# Mutating a minibinder against a tail terminator

The target was the tail terminator from Nocardiopsaceae.

Target sequence: MASVSAVRQVLAARLETIQGLRVREHVSGEISPPAAAILPGIGTETSTGRPAIEYDKSFGRTAHKFNFLIKVAVSTSHNEAGQAALDSYLASEGENSIKESIERRMDALELDGDHIADYALVPGVVHYGLIQWGGVDYLGADVHVEVQAR

Starting binder sequence: QKNIKFSFPVTAGDNLINFEGEIFGGGRYELKGKYLLRDKKDAKKLKKKLKKDLKEFKKEIKEAPKEYRKTFKKIRKKIKKLALKQIKKLEKQ

Co-folded model of the target and the binder:
Amino acid sequence: MASVSAVRQVLAARLETIQGLRVREHVSGEISPPAAAILPGIGTETSTGRPAIEYDKSFGRTAHKFNFLIKVAVSTSHNEAGQAALDSYLASEGENSIKESIERRMDALELDGDHIADYALVPGVVHYGLIQWGGVDYLGADVHVEVQAR
Amino acid sequence: QKNIKFSFPVTAGDNLINFEGEIFGGGRYELKGKYLLRDKKDAKKLKKKLKKDLKEFKKEIKEAPKEYRKTFKKIRKKIKKLALKQIKKLEKQ
Repeated sequence: MASVSAVRQVLAARLETIQGLRVREHVSGEISPPAAAILPGIGTETSTGRPAIEYDKSFGRTAHKFNFLIKVAVSTSHNEAGQAALDSYLASEGENSIKESIERRMDALELDGDHIADYALVPGVVHYGLIQWGGVDYLGADVHVEVQAR
Repeated sequence: QKNIKFSFPVTAGDNLINFEGEIFGGGRYELKGKYLLRDKKDAKKLKKKLKKDLKEFKKEIKEAPKEYRKTFKKIRKKIKKLALKQIKKLEKQ
């Protein structure tokens, strides 16, 4: 059975393919935008109405469902450049697309050759515009990720 | 009495065919399919993966509680039919 940590690491590896996006372990402290962090269940329960981890395991290939938020911060200013940057991260496809980076090569959600997740999907954006990172306001978003892993 | 919940995900490249099901007892079940069919270049790979995973599922059914094996066999047949239909659609895109 995959650990929460292993699932987070697979997602982080996917985000790290996006040029210039700094992937952080925690939302504390100062950052140099653009930056993203994977929140293990915090916030997803309130925003999506689903628990952070759904224990569905009963038979065979049945697996847990994980609901993460990717918090992404792109700038401290609300201007055309910052908005365009955020829009590129939230696009359904493209070199900066968080959704595409997560959903691409669904058959290869692996760490060191070990298959970690059955699939990962980005169903939507939970918060859009103003987000907080370490108590500081940024232009950004919270992106919902659903992962099924055994 | 506890219902049996399961999933049957099949992926190849950017494509996903996933089934989620629940067996209620007495031969009753529900099965829902989710299909994300994005790239026909991997349709043959998806079909091959499906066949492999159905073979594995057949083995897993043998280890299921005896009272649910008939129902699981019906579900496996249904999954095969529905998934092959979706792969055929992908091949024609």

Every structure, and every gain, loss or lack of change, was computed rather than measured.

## Step 1: T11H/K34Q/L36I

With T11H/K34Q/L36I in the binder, predicted affinity fell sharply. In the starting design, binder T11 in the first strand had rested against target M106 and D107, while binder K34 and L36 in the third strand lay against target L121. The variant could not be placed reliably on the target, so its contacts were unknown and no single mutation could be blamed. The starting design remained the parent sequence.

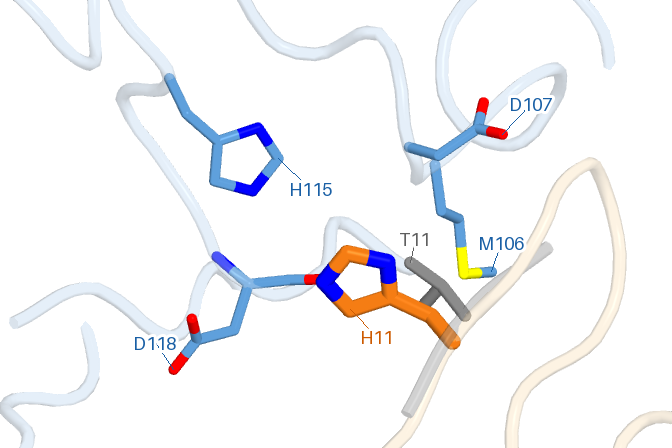
Binder mutation T11H, with the old side chain in gray, the new one in orange, and target M106, D107, H115 and D118 in blue. Throughout, dashed lines are the polar contacts of just the one model drawn; the text follows the consensus of the predictions, so the two can differ.

## Step 2: N18L

Predicted affinity rose with N18L. In the binder's second strand, asparagine had only grazed target Y119 and Q148, whereas leucine settled against Y119. A nonpolar side chain probably suited the aromatic ring better than an amide, which is costly to remove from water.

Elsewhere, binder K5 gained a backbone hydrogen bond with target F59 but approached the positive target K57, and binder F57 lost contact with target F59. N18L was carried forward.

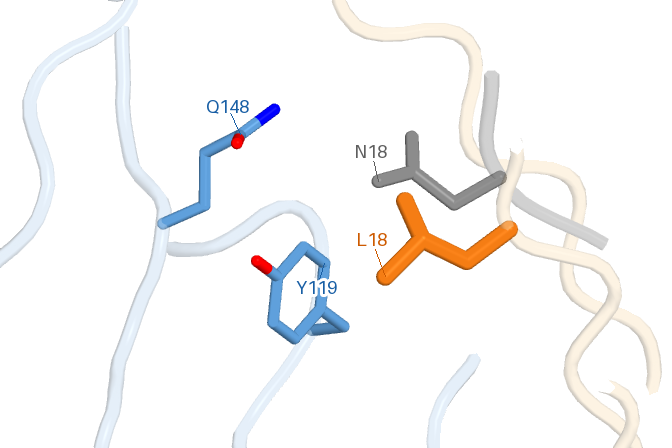
Binder mutation N18L beside target Y119 and Q148.

## Step 3: K5P/K34R/F72L

K5P/K34R/F72L was computed to be favorable. In the first strand, binder P5 kept the backbone hydrogen bond with target F59 and lay against target K57, replacing a likely repulsion between lysines. Binder R34 traded the old contact with target L121 for a salt bridge to target E146, although it also sat near the positive target K65.

In the second helix, binder L72 touched target F59 as phenylalanine had, and binder L36 gained contact with target E103. Charge relief and the new salt bridge were both plausible causes, but neither was isolated. All three mutations entered the parent sequence.

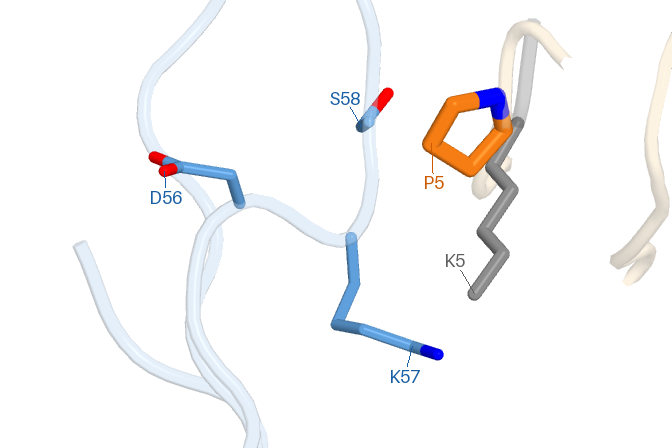
Binder mutation K5P with target D56, K57 and S58.

## Step 4: I4K/A12L

Predicted affinity was lower for I4K/A12L, and the pair was dropped. Both first-strand positions kept their contacts: binder K4 still met target F59, and binder L12 only brushed target D107. However, hydrogen bonds from binder P5 to target F59 and from binder S7 to target S58 disappeared. Losing these backbone links may have outweighed the new contacts of binder I23 and Y68 with target F59.

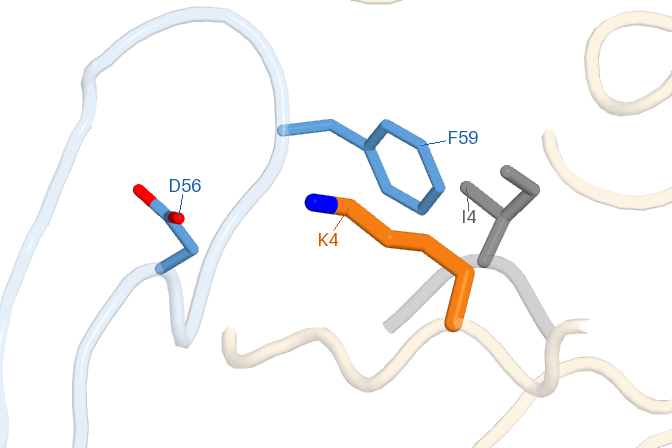
Binder mutation I4K near target D56 and F59.

## Step 5: L72M

L72M was expected to hurt, so the parent sequence kept leucine. Both side chains reached from the binder's second helix to target F59, and the contacts did not explain the difference. Methionine is more flexible and may have cost more to hold in place.

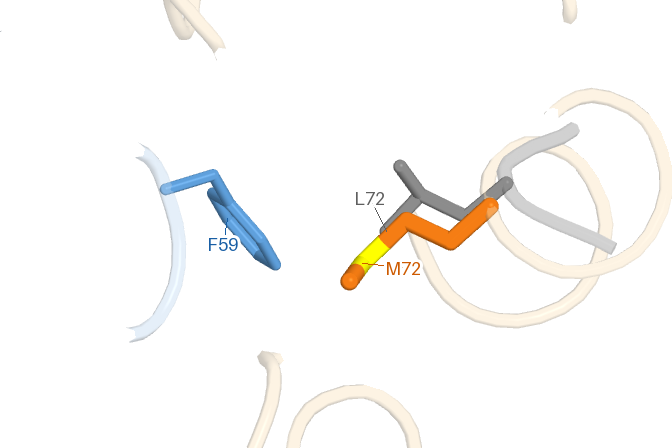
Binder mutation L72M next to target F59.

## Step 6: S7W/T11W/K45R

Predicted affinity decreased greatly with S7W/T11W/K45R, and none of the three was kept. Binder S7 had formed hydrogen bonds with target S58 and Q148, binder T11 had met target M106 and D107, and binder K45 in the first helix had paired with target D107. No dependable arrangement of the complex emerged for the variant. Two bulky tryptophans might have crowded the first strand off the target, although their effects could not be separated from that of K45R.

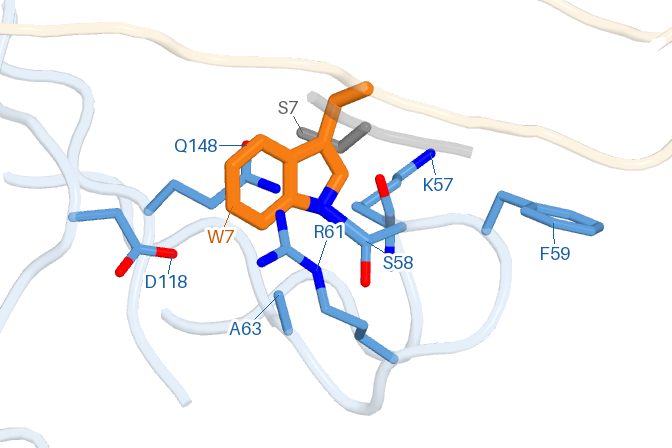
Binder mutation S7W among target residues including S58, F59 and Q148.

## Step 7: F6Y/E63L

F6Y/E63L left predicted affinity about the same. In the first strand, binder Y6 retained phenylalanine's contact with target F59, suggesting that either aromatic ring could serve. In the first helix, binder E63 had only skimmed target G60, and leucine found no lasting partner. The parent sequence was unchanged.

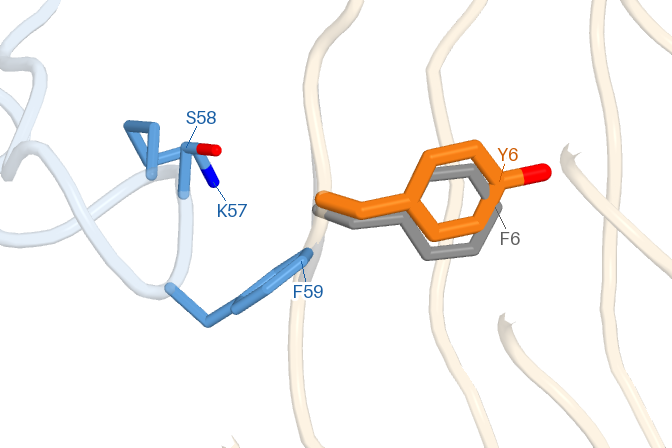
Binder mutation F6Y alongside target K57, S58 and F59.

## Step 8: F6V/A12N/L72M

F6V/A12N/L72M was computed to be strongly unfavorable and was discarded. Binder V6 lost the ring's contact with target F59 and scarcely reached target K57. Binder N12 stayed at the fringe of target D107, binder M72 still touched target F59, and the salt bridge from binder K45 to target D107 vanished.

Since tyrosine had been tolerated at binder position 6, removing the ring was a plausible cause. However, L72M had already been unfavorable alone, so F6V could not take all the blame.

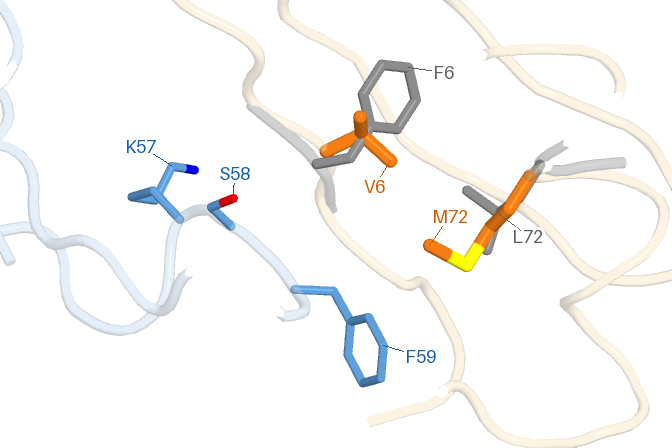
Binder mutations F6V and L72M with target K57, S58 and F59.

## Step 9: E91K

E91K was computed to be roughly neutral and was not adopted. Neither residue at this position in the binder's second helix made persistent contact with the target, which probably explained why reversing the charge mattered little.

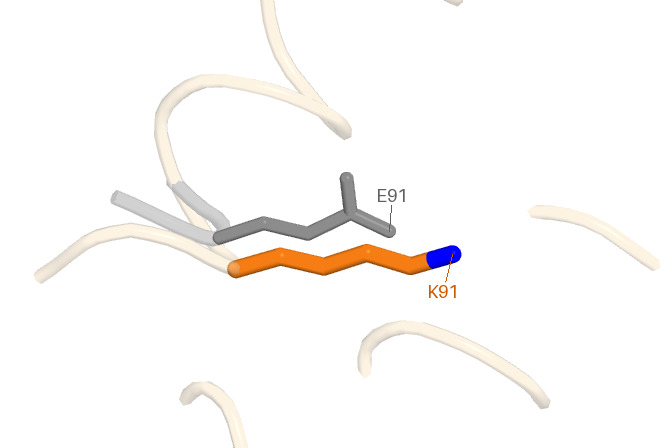
Binder mutation E91K, with no target residue near enough to draw.

## Step 10: E56R/I61L

Predicted affinity hardly moved with E56R/I61L, both in the first helix, and the parent sequence stood. Binder R56 gained a contact with target R61, but this brought two positive charges together, perhaps cancelling any benefit. Binder L61, like isoleucine, only grazed target F59, while binder A64 lost its contact with that ring.

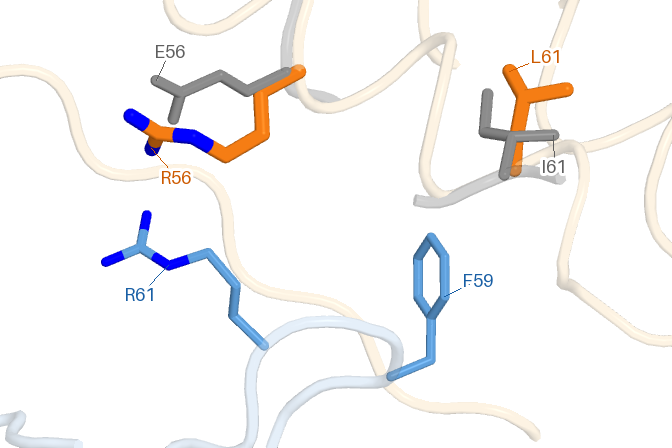
Binder mutations E56R and I61L near target F59 and R61.

## Step 11: A12H/R38K

A12H/R38K had little effect on predicted affinity and was not retained. Binder H12 remained marginal to target D107. In a binder loop, R38 had formed a salt bridge with target E103 while lying near the positive target K99. Lysine gave up both the attraction and the repulsion, which may have balanced out. The bridge from binder K45 to target D107 was also lost, suggesting that it was dispensable.

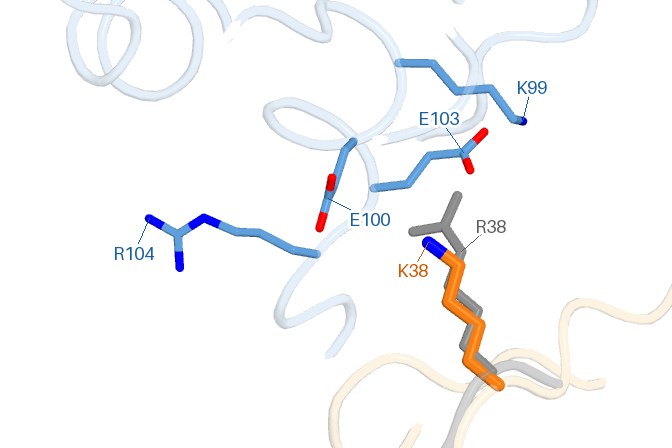
Binder mutation R38K with target K99, E100, E103 and R104.

## Step 12: R28E

With R28E, predicted affinity was essentially unchanged, and the parent sequence kept arginine. This position in the binder's third strand had no stable target partner with either charge, consistent with a site outside the interface.

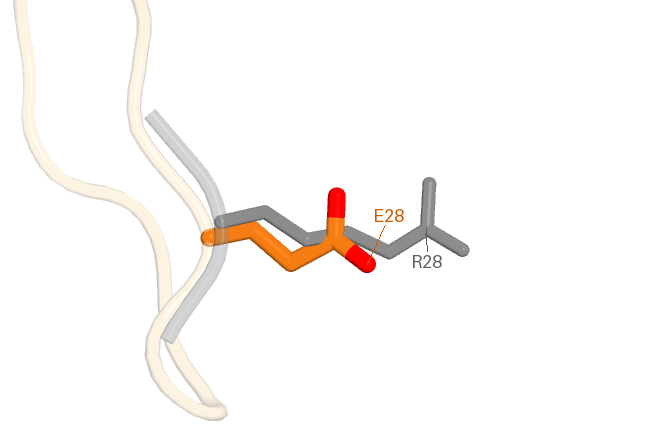
Binder mutation R28E, with no target residue within drawing range.

## Step 13: P9F/R34Y/L36T

Predicted affinity was much lower for P9F/R34Y/L36T, so the set was rejected. In the first strand, binder F9 lay against target D118 and Y119 just as proline had. The clearer losses were in the third strand: binder Y34 lacked the salt bridge to target E146, and the smaller, more polar binder T36 only brushed target E103 and L121, where leucine had rested against E103. These losses offered a likely explanation, though P9F could also have contributed.

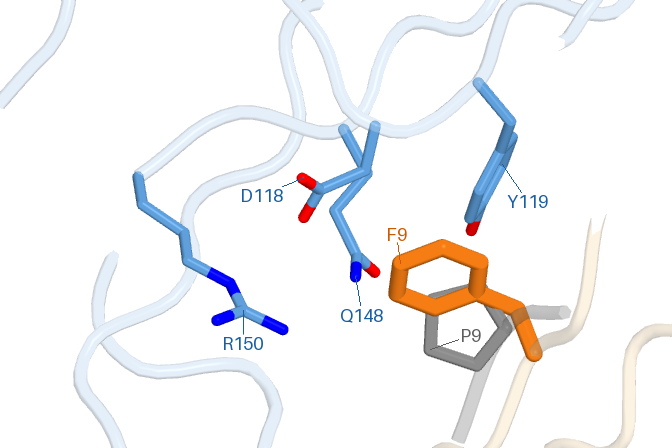
Binder mutation P9F beside target D118, Y119, Q148 and R150.

## Step 14: F6E/P9K

F6E/P9K was expected to hurt severely and was not carried forward. Binder F6 had met target F59, and binder P9 had met target D118 and Y119. The variant's placement was too uncertain to assign new contacts. Both mutations put charges where nonpolar rings had fitted against the target, and burying those charges was probably costly.

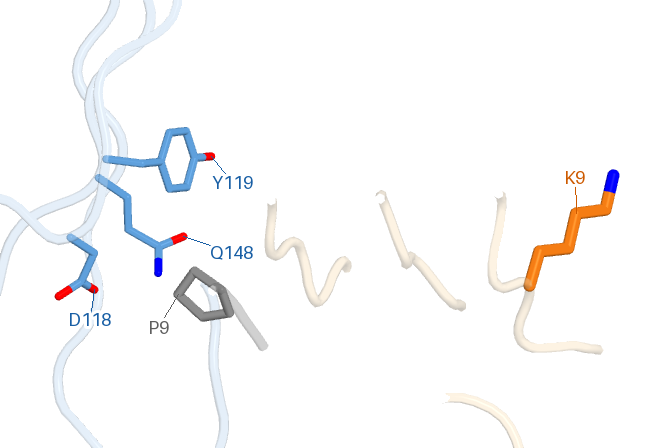
Binder mutation P9K, overlaid on the parent's pose, with target D118, Y119 and Q148.

## Step 15: I4L/E63K

Predicted affinity increased with I4L/E63K, and both joined the parent sequence. Binder L4 kept a nonpolar contact with target F59, while binder K63 had no steady partner. Nearby, binder P5 gained contact with target S58, and binder E60 exchanged a salt bridge with target R61 for contact with target F59. A closer fit around this target loop may have been responsible, but neither mutation was tested alone.

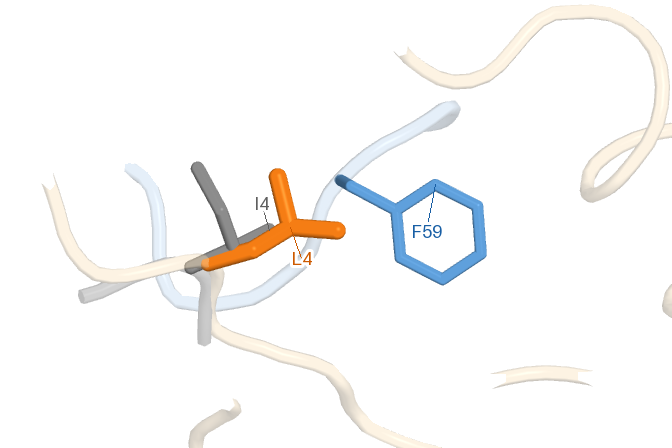
Binder mutation I4L next to target F59.

## The resulting design

The best design carried I4L/K5P/N18L/K34R/E63K/F72L. Its predicted affinity was far higher than that of the starting design, and its interface was modelled with confidence.

Final binder sequence: QKNLPFSFPVTAGDNLILFEGEIFGGGRYELKGRYLLRDKKDAKKLKKKLKKDLKEFKKEIKKAPKEYRKTLKKIRKKIKKLALKQIKKLEKQ

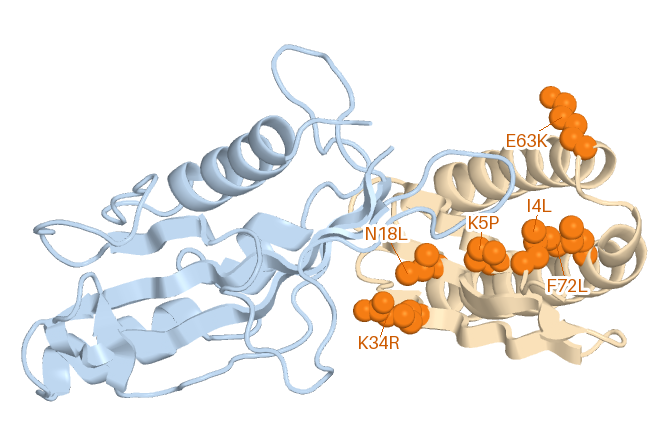
The whole final complex, with the target in pale blue, the binder in pale orange and side chains that differ from the start as orange spheres.

## What the predictions favored

The predictions favored a largely nonpolar cradle around target F59, with leucine at binder positions 4 and 72 and an aromatic ring at position 6, supported by binder F57, E60 and A64. Alongside it, binder P5 and the small, polar S7 tied the first strand to the target loop through hydrogen bonds.

A second patch, around target M106, D107, D118 and Y119, was covered by binder P9, T11, L16 and L18, with backbone hydrogen bonds from binder G13. Leucine at position 18 gave the only predicted gain traced to a single mutation. Binder L36 lay against target E103, and binder E20 and R34 supplied opposite charges for target K65 and E146. The salt bridges of binder R38 and K45 appeared less important, and binder positions 28 and 91 tolerated charge reversal.

The predictions argued directly against methionine at binder position 72. On the weaker evidence of combined mutations, they also argued against bulky rings at binder positions 7 and 11, charges at 4, 6 and 9, a small side chain at 6, and giving up R34 and L36 together.